The target is an archaeal DUF4382 domain-containing protein.

Target sequence: MRPENVTLTSLVMNISSVRVHRTGALNLTGEWITLNDTPRTLDIFQLNSITQLSSRSLPEGTINVVRIDVASVTANGSVNLIVPPGHLQAEPNAQVIGGMTTSIVVMPHVVCTGNGKFLLTPDLTASSMTSKD

Starting antibody Fv, with heavy (HC) and light (LC) chains each numbered sequentially: VH: DVQLQESGPSLVKPSQTLSLTCSVTGDSITDNAWSWIRKFPGNRLEYMGFVSYNGVTDYNPSLKSRISITRDTSKNQYYLDLNSVTTEDTATYYCANYNLRYWGQGTLVTVSA VL: DIVLTQSPATLSVTPGNSVSLSCRASQSISKRLHWYQQKSHESPRLLIKYASTLHSGIPSRFSGSGSGTDFTLSINSVETEDFGMYFCQQSEQLPFTFGGGTKLEIK

The two are predicted to dock like this:
């Protein structure tokens, strides 16, 4: 996606927290668990590889939602992007299994408006995999 | 459990302002972004605009001089004002979240002399 | 604005048969194409997001495919509850836009 002869060279996200929603076999309502609430700044275009946002040991169950709370997003050093709900979210439905590591990789999407503004869509694409510790 | 409900007058005279309210339950309006969509006679849908979790708006350019979307966080409501209406604004108006996952039931607004 | 063209405008089908509905975009929208169903006197209901991802709670007889400009919604073994209007919607650019709809009706 390319807005009006502008090439994006940087996308700096100020992340305020990473949260997940977990359900278990006997807990159908689930619970929100904060994985990290320490602010973090990342430039998405300067990443060479997958960058870890958070890692935590969790009880067995299903991670049905991953939510990244975003304080701000800036493109090319000066252009503020709109994050309409104030967070990004994925629905990976990933399993947490004892003795295994589950990795959830998420990818943001930038949208250009007809008014020359940029926004970061709230729906992340996600993939997950589980491997032995 | 997110529910949205439109309310407001069903009849508006030309040149007046069409004003609608969306009441949201099951979520706080500061935890999402909220949209207005309308469906004209003949089944054409038009996205009108949104208000973000922190009050930033973006409007369809076709409406930008006439549309205002505002909110009242204490009432968990957001609003549509469409100025200077004509009979061509007759439509069913829906409130919805930003990415159109949750929709209200819709309210028909007729613009007639 | 990105124009979405749906075809056919009306599709008549006998329950139990399968159908495909087409949506074409005026420029590439990658996979940012979503499908909605709207029955009489109801609000739109999301069926498929991002071209091919089935929304939670939607029957598996619905499926979607496509990328770029050409997208298809398929309904395997149409049931009587499936009759109504179907709309595609793009989220690649604002304003979001909708196709003109396909009416699915009993033959």
């Amino acid at each position: 996606m390319r807005p009006e002869n502008v090439t994006l060279t940087s996308l700096v996200m100020n992340i305020s927290s990473v949260r997940v929603h977990r359900t278990g076999a006997l807990n159908l309502t689930g619970e929100w668990i904060t994985l990290n609430d320490t602010p973090r700044t990342l430039d998405i275009f300067q990443l060479n590889s997958i960058t870890q946002l958070s890692s935590r040991s969790l009880p067995e169950g299903t991670i049905n939602v991953v939510r990244i709370d975003v304080a701000s997003v800036t493109a090319n050093g000066s252009v503020n992007l709109i994050v309409p709900p104030g967070h990004l979210q994925a629905e990976p439905n990933a399993q947490v299994i004892g003795g295994m590591t589950t990795s959830i990789v998420v990818m943001p999407h930038v949208v250009c408006t007809g008014n020359g503004k940029f926004l970061l869509t709230p729906d992340l694409t996600a993939s997950s995999m589980t491997s032995k510790d | 459990d997110v529910q949205l409900q439109e309310s407001g007058p069903s009849l508006v005279k030309p040149s007046q302002t069409l004003s609608l309210t969306c009441s949201v339950t099951g979520d706080s309006i500061t935890d999402n972004a909220w949209s207005w969509i309308r469906k004209f006679p003949g089944n054409r849908l038009e996205y009108m605009g949104f208000v973000s979790y922190n009050g930033v708006t973006d409007y369809n350019p076709s409406l930008k001089s006439r549309i205002s979307i505002t909110r009242d966080t204490s009432k968990n409501q957001y609003y549509l004002d469409l100025n200077s209406v004509t009979t061509e604004d007759t439509a069913t108006y829906y409130c919805a979240n930003y990415n159109l996952r949750y929709w209200g039931q819709g309210t028909l607004v007729t613009v007639s002399a | 604005d990105i124009v979405l063209t749906q075809s056919p405008a009306t599709l008549s089908v006998t329950p139990g048969n399968s159908v495909s509905l087409s949506c074409r975009a005026s420029q590439s929208i990658s996979k940012r194409l979503h499908w909605y169903q709207q029955k009489s006197h109801e609000s739109p209901r999301l069926l498929i997001k991002y071209a091919s991802t089935l929304h939670s709670g939607i029957p598996s007889r619905f499926s979607g495919s496509g990328s770029g400009t050409d997208f298809t919604l398929s309904i395997n073994s149409v049931e009587t509850e499936d009759f109504g209007m179907y709309f595609c919607q793009q989220s690649e650019q604002l304003p979001f836009t909708f196709g003109g709809g396909t009416k699915l009706e009993i033959k």

All structures and outcomes here were computed, and none was tested by experiment.

We begin with HC S52N, in CDR-H2, where the serine lay against the target's Pro84. With this mutation, the antibody was predicted to bind far worse than the starting design, which remained the baseline. No reliable pose emerged, perhaps because asparagine needs more room than this spot offers.

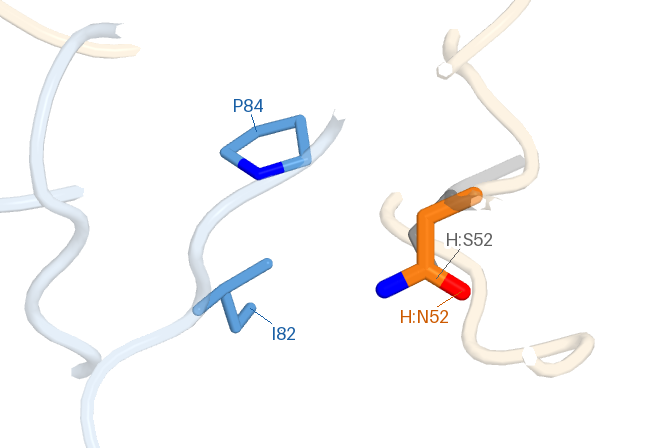
HC S52N overlaid on the earlier pose near target Ile82 and Pro84, with the old side chain gray, the new one orange and target residues blue. Dashes in these pictures mark polar contacts in a single prediction; the text counts only contacts that most of the models share.

HC A33S changed a CDR-H1 alanine that also touched target Pro84. The prediction classed it as strongly affinity-reducing, and it was dropped. Again the pose was uncertain, but a hydroxyl may be poorly suited to the nonpolar proline ring.

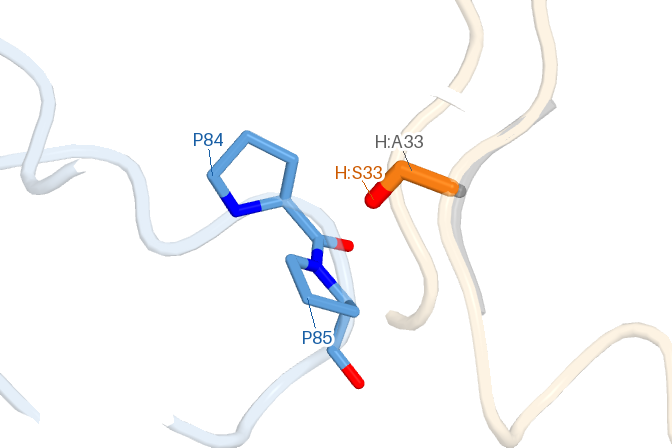
HC A33S overlaid on the earlier pose near target Pro84 and Pro85.

Next came HC Y53R, in CDR-H2. The tyrosine rested on target Pro85 and Gly86 and made a backbone-to-backbone hydrogen bond with Pro84. Predicted binding was diminished, and the baseline stood. The complex could not be modelled with confidence; a flexible, charged chain may be a poor substitute for a flat ring.

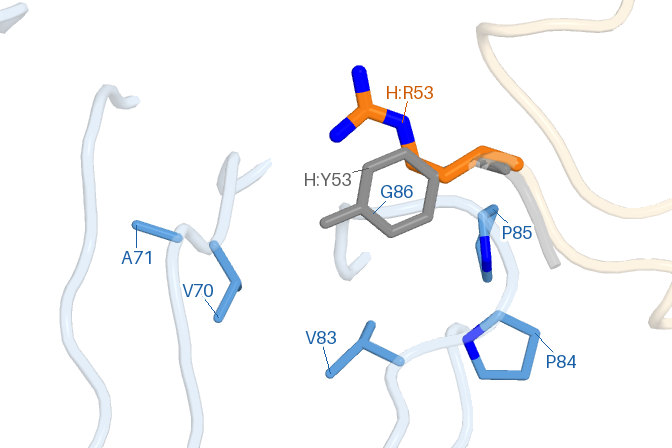
HC Y53R beside target Val83 through Gly86.

HC Y53S replaced the same ring with a small polar group. This variant was expected to bind less tightly than the baseline and was set aside. Serine kept the backbone bond and the Pro85 contact, and added a hydrogen bond to target Pro84, but no longer reached Gly86. Covering this stretch probably mattered more than the extra bond.

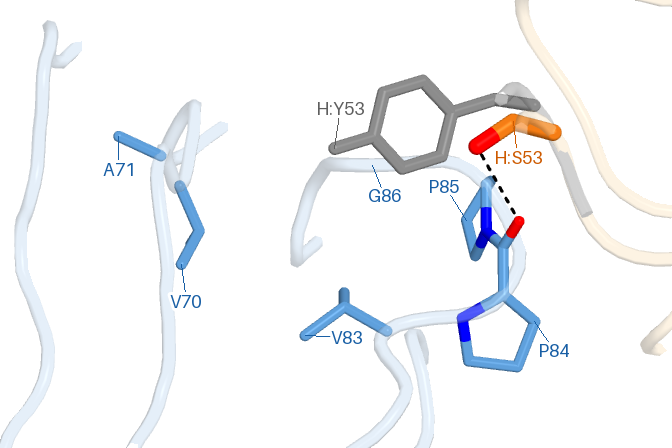
HC Y53S beside target Val83 through Gly86.

HC Y98F/LC L94V altered both CDR3 loops. HC Tyr98 touched target Pro84 and Pro122, while LC Leu94 touched Thr113 and Leu119 and bonded to the Gly114 backbone. With both mutations, the antibody was predicted to bind better, and this became the baseline. HC Phe98 added a contact with target Leu119, as did HC Phe50. LC Val94 gave up Leu119 but gained a backbone bond to Cys112. Better nonpolar packing or closer backbone pairing could explain the gain.

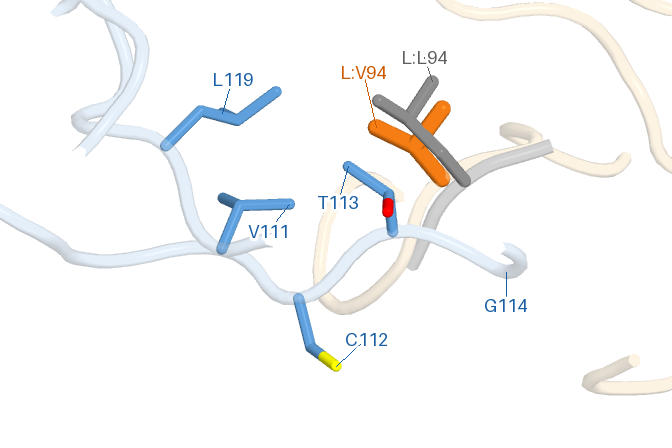
LC L94V beside target Cys112, Thr113, Gly114 and Leu119.

HC F50V shortened a CDR-H2 residue that spanned target Ile82, Pro84 and Leu119. It was classed as sharply reducing predicted affinity and was not kept. No dependable pose was found. Valine is presumably too small to bridge this hydrophobic patch.

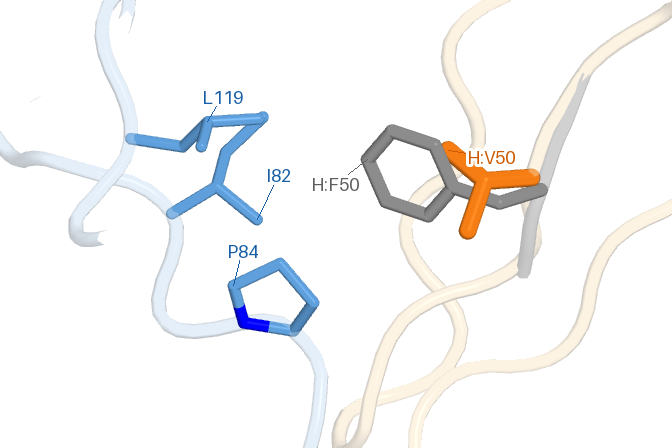
HC F50V overlaid on the earlier pose near target Ile82, Pro84 and Leu119.

HC A33V enlarged the alanine, which by now touched target Pro84 and Pro85. Modelled binding was roughly preserved, leaving the baseline unchanged. The pose shifted, however: the valine met target Leu119, and HC Phe50, Ser52 and Tyr53 lost interactions with Pro84. New contacts, including HC Tyr53 with target Ile82 and Val83, apparently compensated.

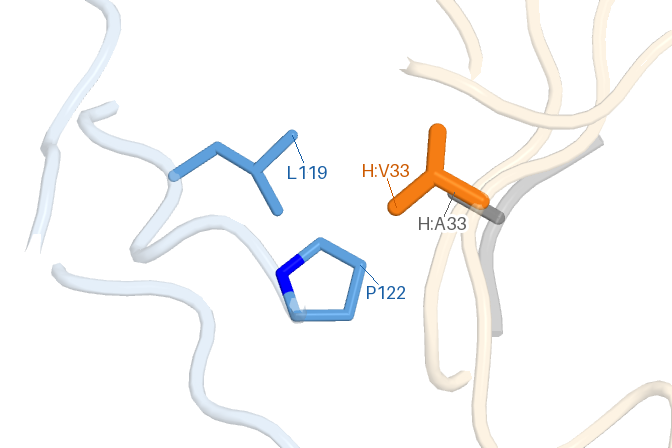
HC A33V near target Leu119 and Pro122, with the old binder overlaid on the new pose.

HC A33G/Y53L changed that alanine together with the tyrosine lying over target Pro85 and Gly86. The variant was expected to bind less tightly than the baseline and was discarded. HC Leu53 retained the tyrosine's contacts, whereas HC Gly33 only grazed the prolines. Losing the methyl group may have loosened the fit, though losing the ring could also have contributed.

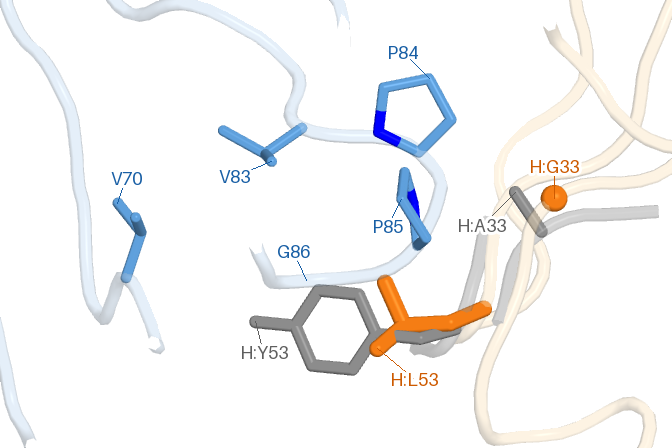
HC A33G/Y53L beside target Pro84, Pro85 and Gly86.

In HC Y59F/F98V, the original tyrosine bonded through its backbone to target Asn115, and the phenylalanine contacted Pro84, Leu119 and Pro122. With these mutations, the antibody was predicted to bind far worse, so the baseline held. There was no trustworthy pose. Since a backbone bond needs no side-chain hydroxyl, the lost ring at HC 98 is the likelier cause.

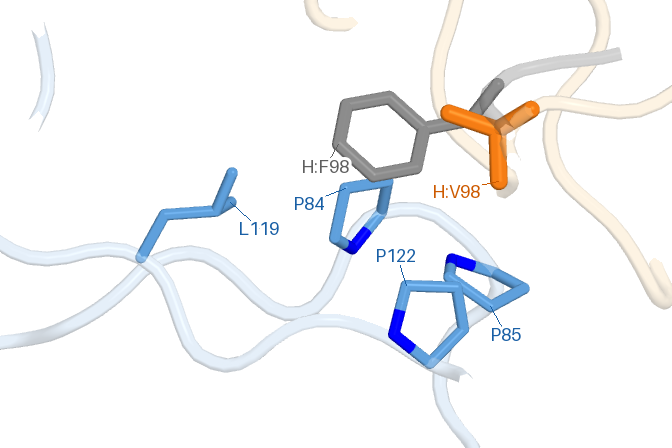
HC F98V near target Pro84, Leu119 and Pro122.

HC D31I/LC Y50W paired mutations in CDR-H1 and CDR-L2. The aspartate only brushed target Pro85 and His87; the tyrosine touched His109 and Asp123 and hydrogen-bonded to Thr121. The prediction was affinity-neutral, and neither mutation was retained. Isoleucine stayed peripheral, and tryptophan kept the packing without the Thr121 bond, suggesting that this bond was dispensable.

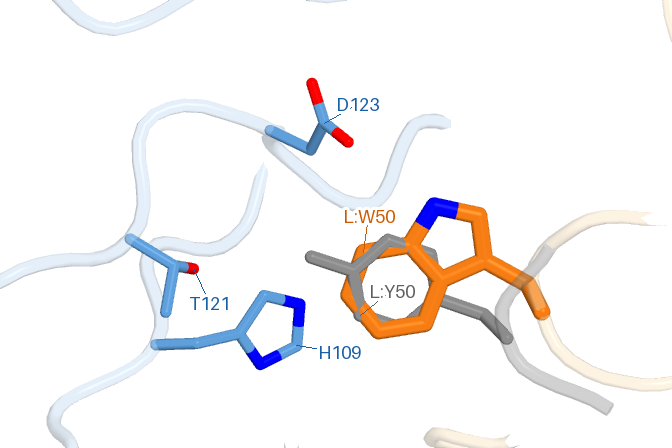
LC Y50W beside target His109, Thr121 and Asp123.

HC Y53H/LC Y50R replaced that same LC tyrosine along with the HC tyrosine over target Pro85 and Gly86. Predicted binding was enhanced, and the pair entered the baseline. Histidine preserved the contacts of HC 53, while LC Arg50 traded the tyrosine's contacts for a salt bridge with target Glu91. HC Thr57 and Asp58 gained hydrogen bonds to target Lys117 and Thr113, respectively. A positive charge plausibly suits this acidic region, but neither mutation was tested alone.

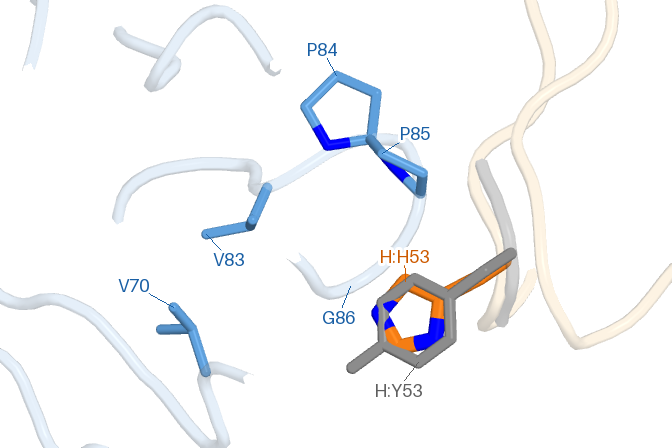
HC Y53H beside target Val83 through Gly86.

HC D58E/LC V94I lengthened two side chains that touched target Thr113. The CDR-H2 aspartate hydrogen-bonded to Thr113 and Asn115, and the valine to the Gly114 backbone. This variant was expected to bind less tightly than the baseline and was left behind. LC Ile94 reached target Leu119, and HC Glu58 formed a salt bridge with Lys117 but lost both of the aspartate's hydrogen bonds. HC Phe50, Val56 and Thr57 also lost contacts, so the added length may have disturbed CDR-H2.

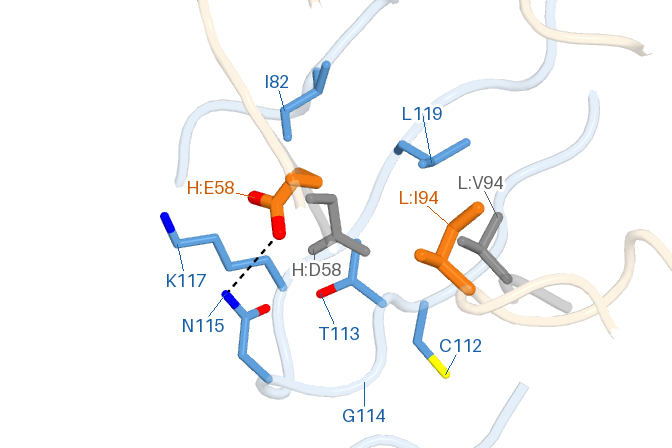
HC D58E/LC V94I near target Thr113, Asn115, Lys117 and Leu119.

HC H53Y/D58N restored the tyrosine over target Pro85 and Gly86 and neutralized the aspartate that bonded to Thr113 and Asn115. With both changes, the antibody was predicted to bind far worse, and the baseline stayed. HC Tyr53 made the usual contacts, but HC Asn58 scarcely met Thr113, and HC Phe50 and Val56 left target Ile82. Because earlier baselines tolerated this tyrosine, suspicion falls mainly on the missing carboxylate.

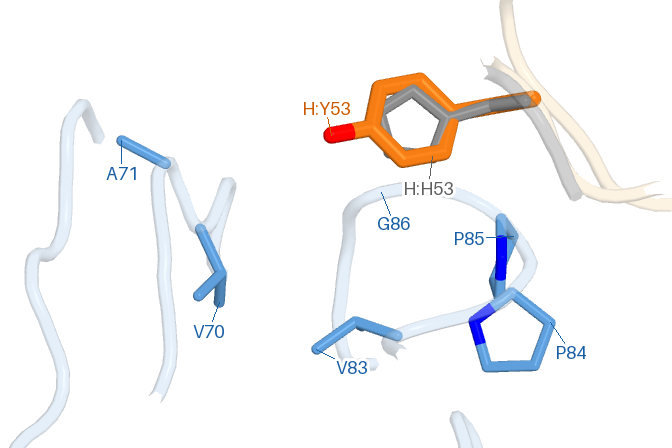
HC H53Y beside target Val83 through Gly86.

LC R32W changed a CDR-L1 arginine that both touched and hydrogen-bonded to target His109. The prediction classed it as affinity-enhancing, making it the new baseline. Tryptophan kept both interactions and extended to target Asp123 and Thr125. LC Lys31 also reached Thr125, and LC Arg50 formed a salt bridge with Asp123, although HC Asn99 lost its bond to that residue. The broad indole probably helped by covering more surface while still offering a hydrogen-bond donor.

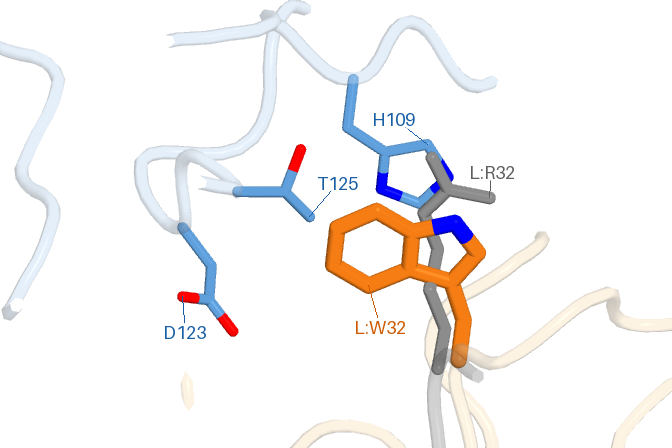
LC R32W beside target His109, Asp123 and Thr125.

HC F50Y/R101Q altered the phenylalanine on target Ile82, Pro84 and Leu119, and a CDR-H3 arginine that formed salt bridges with Glu91 and Asp123. Predicted binding was greatly diminished, and the pair was rejected. HC Tyr50 held only Pro84, HC Gln101 made no stable contact, and HC Asp58 lost target Thr113. A hydroxyl in the hydrophobic patch, the lost charge, or both could be responsible.

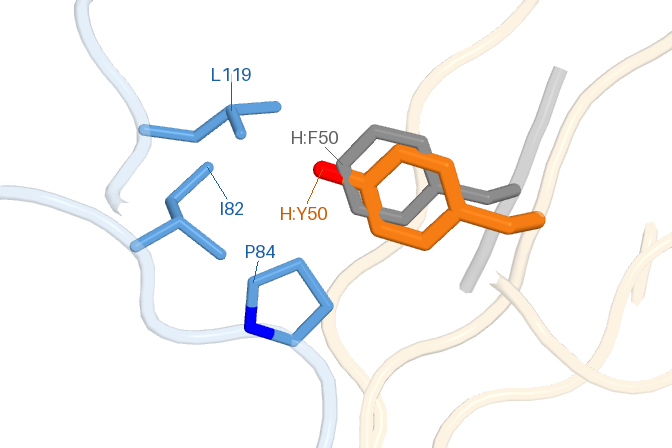
HC F50Y near target Ile82, Pro84 and Leu119.

HC N99S/R101K changed that arginine and a nearby asparagine that rested on target Pro122. The variant was expected to bind about as well as the baseline, which was retained. Serine only skimmed Pro122, and lysine made no lasting contact. The arginine's salt bridges therefore seemed dispensable, at least with a positive charge still present, which points tentatively to F50Y in the previous design.

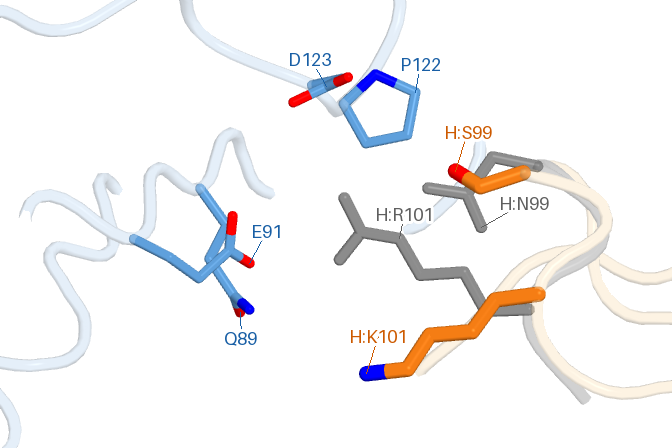
HC N99S/R101K near target Glu91, Pro122 and Asp123.

The best design thus carried HC Y53H/Y98F and LC R32W/Y50R/L94V. It had a confidently modelled interface and was predicted to bind far better than the starting antibody.

Final sequences: VH: DVQLQESGPSLVKPSQTLSLTCSVTGDSITDNAWSWIRKFPGNRLEYMGFVSHNGVTDYNPSLKSRISITRDTSKNQYYLDLNSVTTEDTATYYCANFNLRYWGQGTLVTVSA VL: DIVLTQSPATLSVTPGNSVSLSCRASQSISKWLHWYQQKSHESPRLLIKRASTLHSGIPSRFSGSGSGTDFTLSINSVETEDFGMYFCQQSEQVPFTFGGGTKLEIK

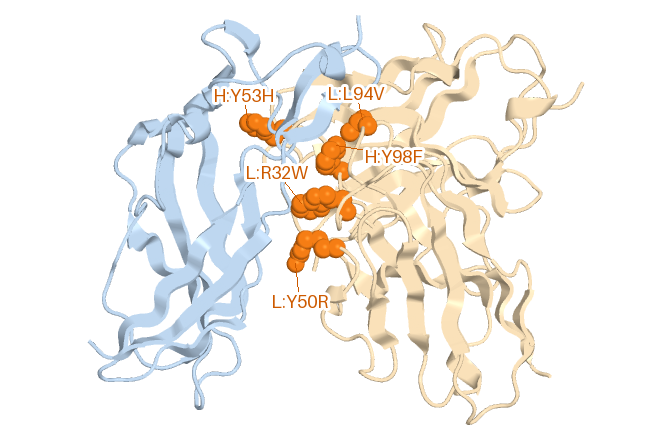
The final complex, with the target pale blue, the binder pale orange and side chains that differ from the start shown as orange spheres.

So what does this target want? The predictions favor nonpolar cover for its Ile82, Pro84, Leu119 and Pro122, supplied by phenylalanines at HC 50 and 98. Beside target Pro84, they favor small residues, HC Ala33 and Ser52, with a histidine or tyrosine ring at HC 53 over Pro85 and Gly86. Along target Cys112 to Asn115, they favor backbone pairing from a compact LC Val94 and hydrogen bonds from HC Asp58.

On the other side, they favor tryptophan at LC 32 across target His109, Asp123 and Thr125, the only gain traced to a single mutation. Positive residues such as LC Lys49, LC Arg50 and HC Arg101 appear to suit the target's Glu91 and Asp123, although not every salt bridge seemed necessary.

The predictions argue against shrinking HC Phe50, putting serine at HC 33 or asparagine at HC 52, and replacing the HC 53 ring with arginine or serine. Less certainly, because these mutations came in pairs, they also discourage adding a hydroxyl at HC 50, shrinking HC Phe98, and lengthening or neutralizing HC Asp58.